Mutating a minibinder against a Single Cache domain protein

The surface this binder covers is a largely hydrophobic patch of helix and strand, bordered by loops that offer tyrosine rings and exposed backbone. It belongs to a Single Cache domain-containing protein from Pseudomonadota. All structures and binding outcomes here are computed, not measured.

Target sequence: MKLRLNLSIFMFFLLPLQICFAHDHSTKGTEEEAKILLERAINILKVNEVVGLTMITIPSGGFHTKDLYPFCFNLDGVLMAHPYNLGASIKNFTSEDGKKLGEEMLTKAEEGKLSKISYVLPIYENGKLTEKKAEKTTLYTKVGGFVCASGFYK

Starting binder, 65 residues: MEEVIKEAEKLFEEWIEKRKKDPKNFKRRVFLELMYERFSDVDPEIVFEIILELLKKDDEVDPEI

In silico complex, binder last:
């Protein structure tokens, strides 16, 4: 009787491997590694958009390693792939140092060109905002109906 | 389609209540996984659109960009 067992829900509680991927983001990644991740994301999106957006978001296929991950938003600024903020809008996001990241990336992104933006984010520890701040640099480009990006901390 | 949306709304309400109590273990990616598991017989592009529409109701935002 399939309703009594509901094996699919039971399997979710027995698969802790997805928790293991969260451990890698504590190590700082490099600009070259961020660029490679962005290029891999673009290549998968060109093959199948839904698969690519899903792999980035879960994440799977090594799309979140160390503190690196790619993300994508549509031309209205909705995050179509993001391991933390899927479905949120980047359009009105203003960094700690006053940069309007979504507006700039939407305005300047070009297909076939790798662009950069640097900005300041607050640091959270144990879910709580600290006085610490970090500079992040994000590489970005346009692919199809998306802007895709990957950031790294200096 | 109305039946899919009604079931999706129910799944979202169950997930969002757990997320309020335990945001570390009930991230948005968990909702995405639950939706694809529940609606494996539905066009995945349609399921993805429903996921995005429902997530507009989640006010919890992670500071990572």
């Amino acid at each position: 009787m399939k309703l009594r067992l509901n094996l699919s829900i039971f399997m979710f509680f027995l698969l802790p491997l997805q928790i293991c991927f969260a451990h890698d983001h504590s190590t700082k990644g490099t600009e070259e590694e961020a660029k490679i991740l962005l290029e891999r994301a673009i290549n998968i999106l060109k093959v199948n958009e839904v698969v690519g957006l899903t792999m980035i978001t879960i994440p799977s296929g090594g799309f979140h390693t160390k503190d690196l991950y790619p993300f994508c938003f549509n031309l209205d600024g909705v995050l179509m792939a993001h391991p933390y903020n899927l479905g949120a809008s980047i359009k009105n996001f203003t960094s700690e140092d006053g940069k309007k990241l979504g507006e700039e990336m939407l305005t300047k992104a070009e297909e076939g060109k790798l662009s950069k933006i640097s900005y300041v984010l607050p640091i959270y520890e144990n879910g709580k905002l600290t006085e610490k701040k970090a500079e992040k640099t994000t590489l970005y480009t346009k692919v199809g109906g998306f802007v895709c990006a990957s950031g790294f901390y200096k | 389609m109305e039946e899919v949306i009604k079931e999706a709304e129910k799944l979202f309400e169950e997930w969002i209540e757990k997320r309020k109590k335990d945001p570390k273990n009930f991230k948005r990616r968990v909702f995405l996984e639950l939706m694809y598991e529940r609606f494996s017989d539905v066009d995945p592009e349609i399921v993805f659109e429903i996921i995005l529409e429902l997530l507009k109701k989640d006010d919890e935002v992670d500071p990572e960009i």

The binder's second helix lies against target Ile58, Asn85 and Leu86, and its third covers target Val50, Leu53, Met80 and Leu86. Its tail, Asp62 through Ile65, runs past target Tyr84, Phe93 and Tyr124. This starting design is the current lead, and every mutation is made on the binder.

Should Arg28 to Ile be avoided?

Result: Yes, predicted binding drops sharply. Arg28, in the second helix, rests against target Asn85 and hydrogen bonds to the backbone of target Leu86. An isoleucine side chain cannot make that bond, and the design has no reliable bound position.

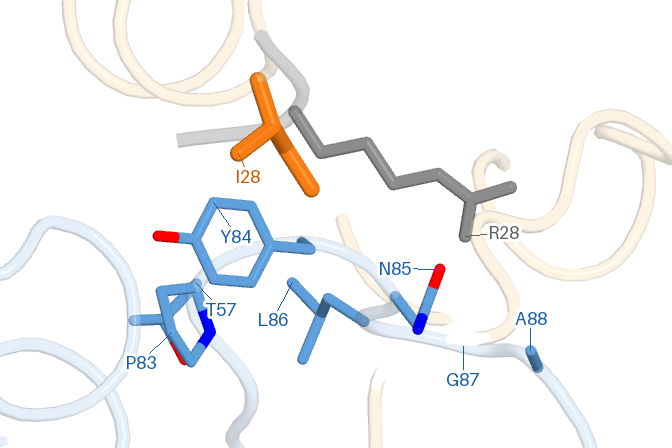
Arg28 to Ile near target Asn85 and Leu86, with the old side chain gray, the new one orange and target residues blue. These views use one predicted model apiece and draw its polar contacts as dashes; the text goes by what most predictions agree on, which may be fewer bonds.

Is binding better after Arg28 to Leu, or not?

Result: It is predicted to be far worse. Again the binder cannot be placed with confidence. Leucine is shaped differently from isoleucine but is just as unable to donate a side-chain hydrogen bond.

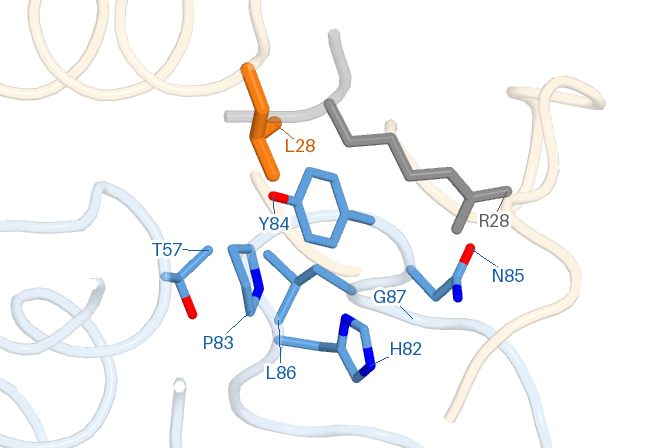
Arg28 to Leu beside target Tyr84, Asn85 and Leu86.

Which direction does binding move with Arg28 to Tyr?

Result: Steeply downward, in the prediction, and no trustworthy complex emerges. Tyrosine can donate a hydrogen bond, so arginine's flexible reach or positive charge may also matter.

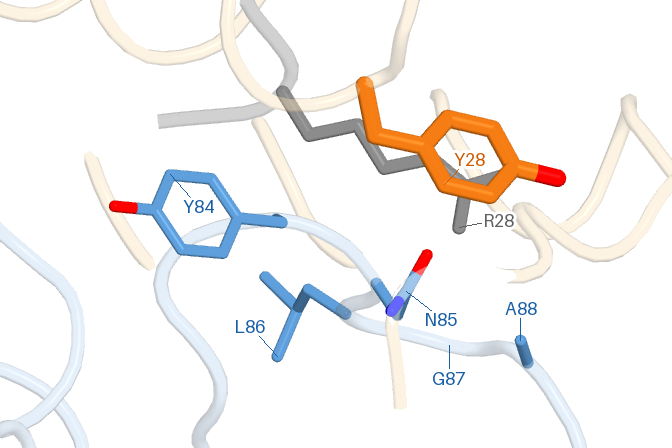
Arg28 to Tyr along the target loop from Tyr84 to Ala88.

Is Glu37 to Leu a gain-of-affinity mutation?

Result: No, it greatly reduces predicted affinity. Glu37, in the second helix, has no consistent contact with the target, yet leucine leaves the binder's placement uncertain. The contacts do not explain this loss.

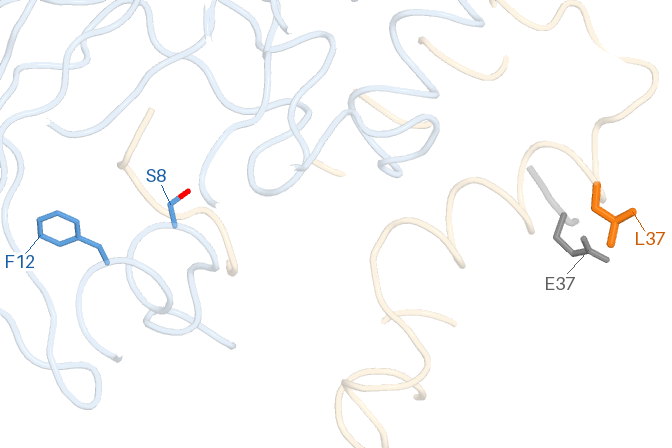
Glu37 to Leu, shown with target Ser8 and Phe12.

On a budget that covers only improved binders, does Pro63 to Lys qualify?

Result: It doesn't; computed binding falls a long way. Pro63, in the tail, leans on target Tyr124, whereas the lysine design finds no dependable fit. Proline restricts the backbone, so removing it may loosen this tail.

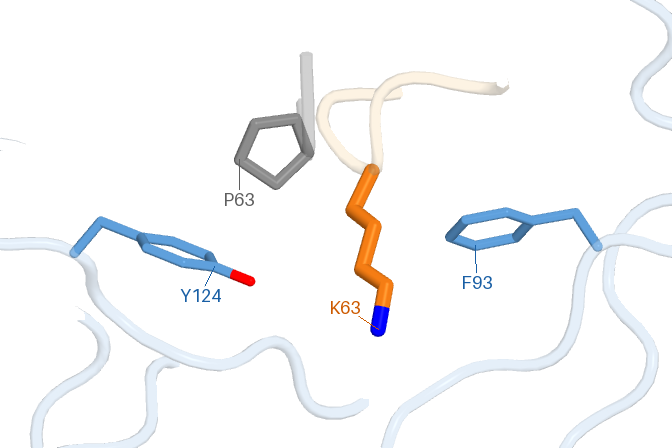
Pro63 to Lys near target Phe93 and Tyr124.

Should Glu64 to Arg be avoided?

Result: No, it boosts predicted binding. In the tail, glutamate hydrogen bonds to target Tyr69 and Tyr153. Arginine gives up those bonds, keeps the contact with target Tyr84 and the backbone bond to Asn85, and reaches target Tyr124. Its flat, positively charged end suits aromatic rings, which may explain the gain.

Elsewhere, binder Tyr36 gains a hydrogen bond to target Thr54, while binder Pro63 and Ile65 meet target Pro122 and Leu101, respectively. This design becomes the current lead.

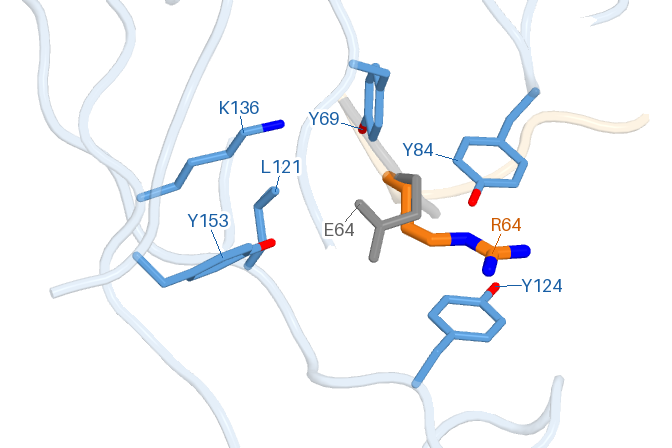
Glu64 to Arg among target Tyr69, Tyr84, Tyr124 and Tyr153.

Is binding better after Arg29 to Leu, or not?

Result: It is modelled as much worse than the current lead. Arg29, in the second helix, lies against target Ile58 and hydrogen bonds to its backbone. With leucine there is no convincing bound arrangement, suggesting that a greasy side chain alone is not enough here.

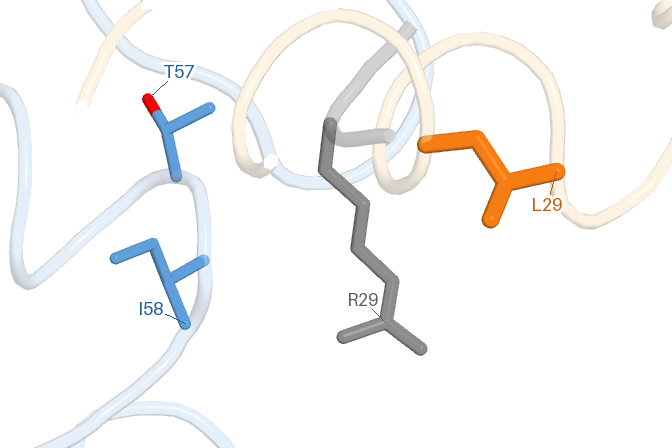
Arg29 to Leu, laid onto the earlier design's pose, near target Thr57 and Ile58.

Which direction does binding move with Leu32 to Asn?

Result: Predicted binding moves far downward. Leu32, in the second helix, nestles against target Ile58 and Leu86, while polar asparagine only grazes Ile58. Its neighbours rearrange: binder Arg28 leaves target Asn85 and Leu86 for Ile58, and binder Phe31 meets target Thr54 and Ile58. The lost hydrophobic fit plausibly unseats the helix.

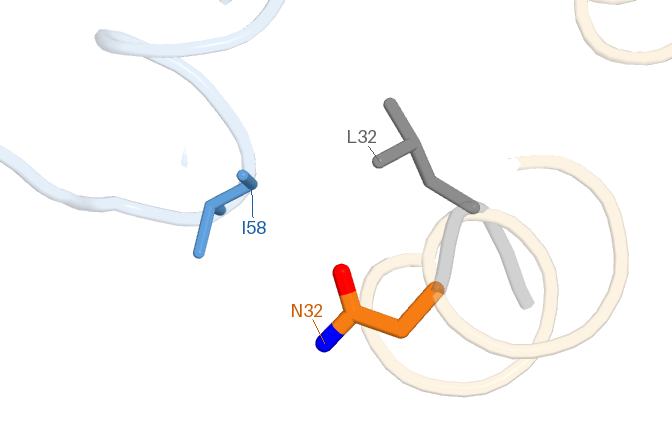
Leu32 to Asn beside target Ile58, with the old binder laid onto the new pose.

With Arg64 in place, is Arg28 to Ile a gain-of-affinity mutation?

Result: No, computed affinity drops heavily. This time isoleucine does sit against target Leu86, but the hydrogen bond to that backbone and the contact with target Asn85 are gone. Binder Ile65 also loses target Leu101 and Tyr119. Hydrophobic contact seems a poor substitute for arginine.

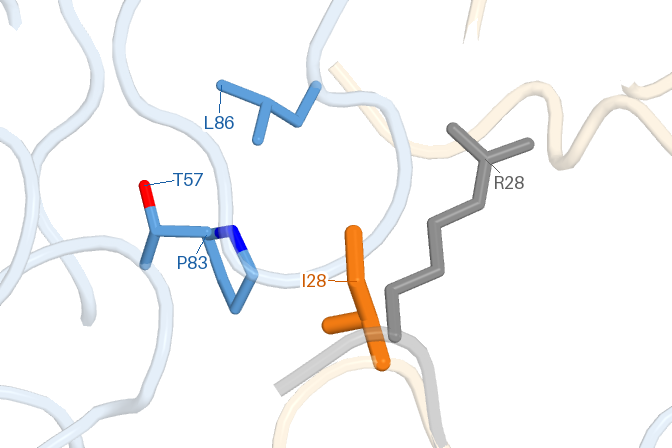
Arg28 to Ile near target Thr57, Pro83 and Leu86, with the old binder laid onto the new pose.

If only improvements earn a place in the budget, does Pro63 to Lys qualify alongside Arg64?

Result: It qualifies; predicted binding goes up. Lysine keeps proline's contacts with target Pro122, Tyr124 and Leu129 and adds a backbone hydrogen bond to Tyr124, perhaps because it has the backbone NH that proline lacks.

The same mutation is very costly in the starting design, so Arg64 may hold the tail where this bond can form. The current lead now carries Lys63 and Arg64.

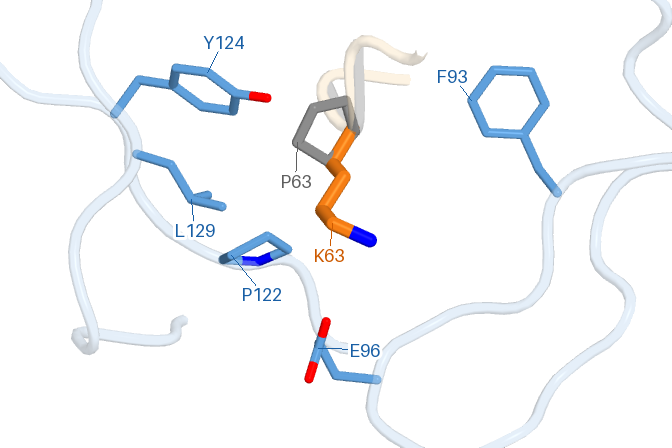
Pro63 to Lys beside target Pro122, Tyr124 and Leu129.

Should Asp62 to Asn be avoided?

Result: Yes, modelled binding drops a great deal. Both tail residues touch target Tyr84 and make a backbone bond to target Asn85, and asparagine adds target Tyr124. Binder Phe48 loses target Leu86, but the contacts hardly explain so large a fall. The negative charge may matter.

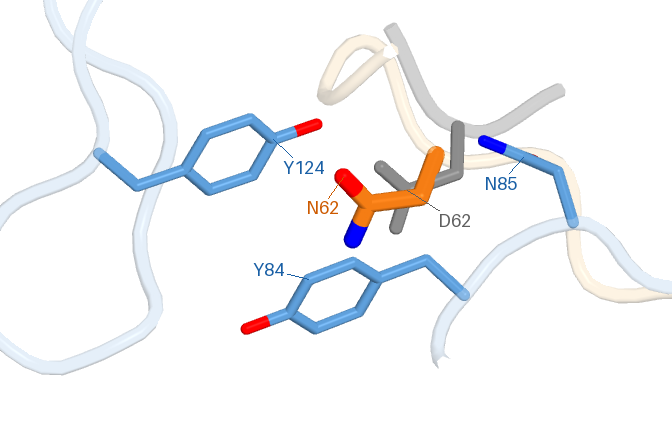
Asp62 to Asn near target Tyr84, Asn85 and Tyr124.

Is binding better after Ile65 to Leu, or not?

Result: Not better; the prediction is about unchanged. At the tail's tip, either residue fits among target Phe71, Leu79, Ile90, Phe93 and Leu101, with backbone bonds to target Tyr119 and Lys136. Leucine loses target His82 and Leu121, but this hydrophobic pocket appears to accept both shapes. Ile65 stays.

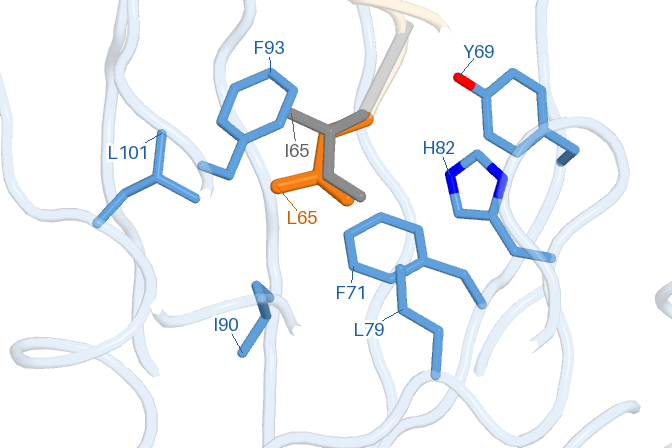
Ile65 to Leu among target Phe71, Leu79, Ile90, Phe93 and Leu101.

Which direction does binding move with Arg28 to Asp?

Result: Sharply downward, as computed, with no reliable placement. Aspartate is short and negative, and cannot donate arginine's hydrogen bond to the backbone of target Leu86, which probably makes it a poor match for this loop.

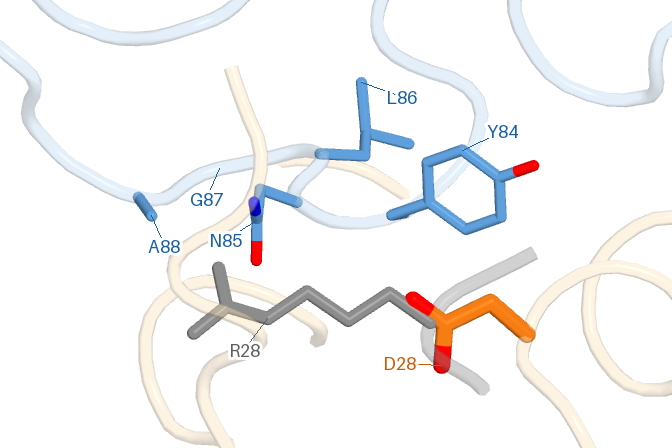
Arg28 to Asp beside target Asn85, Leu86 and Gly87.

Is Tyr36 to His a gain-of-affinity mutation?

Result: No, predicted affinity is roughly the same. In the current lead, this second-helix tyrosine only brushes target Val50 and Thr54, and histidine brushes just Thr54. Binder Glu33 picks up target Ile58, but little seems to be at stake, and Tyr36 stays.

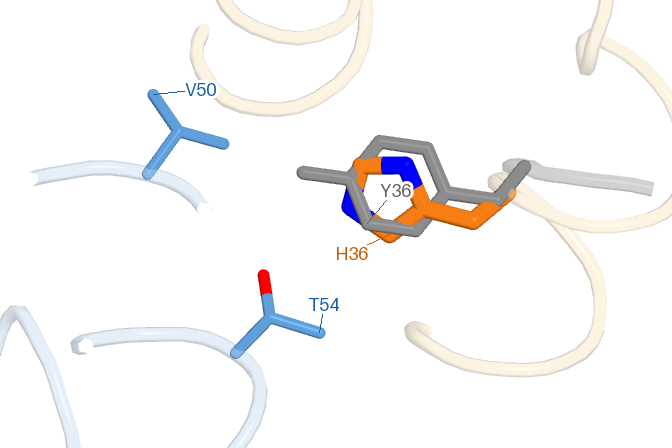
Tyr36 to His near target Val50 and Thr54.

With budget only for stronger binders, does Leu52 to Ile qualify?

Result: It qualifies; predicted binding rises by a wide margin. Both side chains reach from the third helix to target Met80 and Leu86. Binder Lys56 gains target Val78, while binder Phe48 loses target Leu86 and binder Ile65 loses its backbone bond to target Tyr119.

Isoleucine branches closer to the backbone and may seat the helix more snugly, though the contacts do not explain the size of the gain. Ile52 joins the current lead.

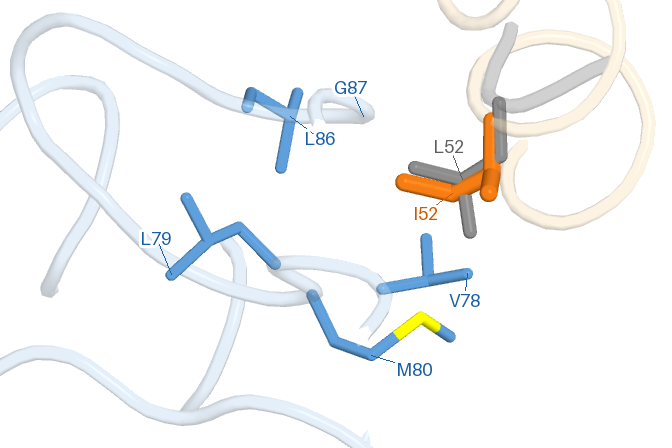
Leu52 to Ile beside target Val78, Met80 and Leu86.

Should Glu45 to Asn be avoided?

Result: Not necessarily; it is predicted to be about neutral. Either residue rests on target Val50 from the third helix, so that contact apparently needs no charge. Binder Ile65 reshuffles its pocket contacts, and the current lead keeps Glu45.

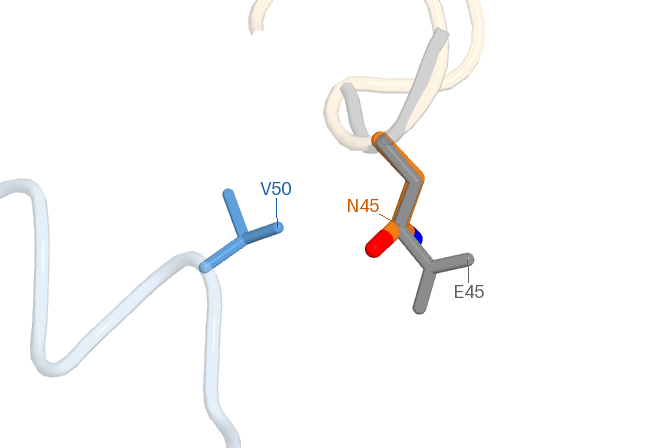
Glu45 to Asn next to target Val50.

Is binding better after Leu55 to Ala, or not?

Result: Not better; computed binding stays about level. Alanine still touches target Leu86 from the third helix. Binder Leu32 gains target Thr57 and Ile58, and binder Arg29 moves its hydrogen bond from the backbone of target Ile58 to that of Pro59. Binder Arg28 loses target Asn85 and its bond to Leu86, so that bond alone may not explain arginine's value. Leu55 stays.

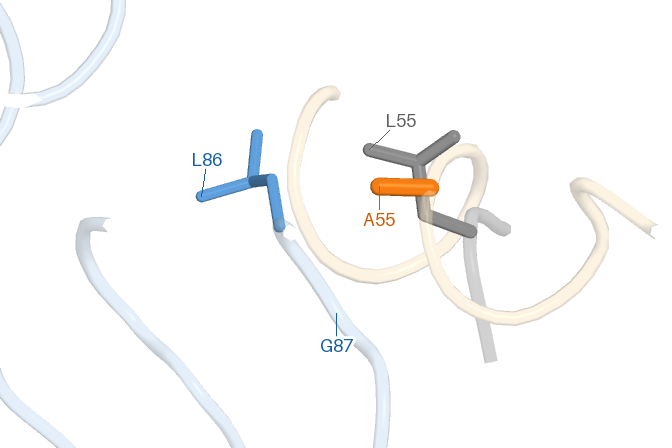
Leu55 to Ala near target Leu86 and Gly87.

The best design overall combines Leu52 to Ile, Pro63 to Lys and Glu64 to Arg. It is predicted to bind far better than the start, with a confidently modelled interface.

Final sequence: MEEVIKEAEKLFEEWIEKRKKDPKNFKRRVFLELMYERFSDVDPEIVFEIIIELLKKDDEVDKRI

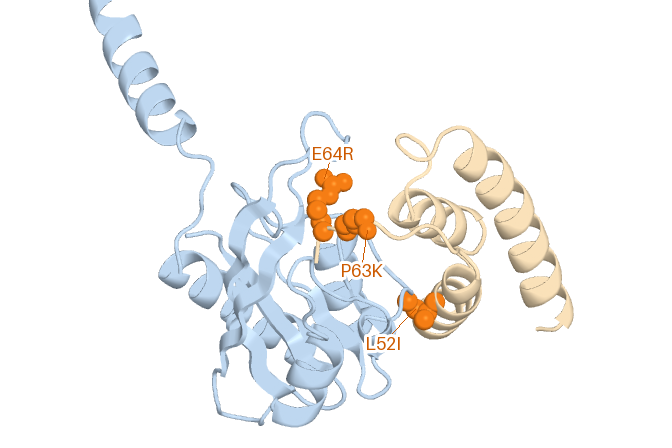
The final complex, with the target pale blue, the binder pale orange, and the changed side chains Ile52, Lys63 and Arg64 as orange spheres.

Against this target, the predictions favor hydrophobic side chains around target Ile58, Met80 and Leu86: leucine at binder position 32, and isoleucine over leucine at 52. Beside them, they favor arginines at binder positions 28 and 29, which reach exposed target backbone. In the binder's tail they favor Asp62, Arg64 against the target's tyrosines, Lys63 once Arg64 is present, and isoleucine or leucine at 65 in the hydrophobic pocket.

Binder positions 36, 45 and 55 tolerate the one change tried at each. The predictions argue against hydrophobic, aromatic or acidic replacements for Arg28, leucine at 29 or 37, and asparagine at 32 or 62.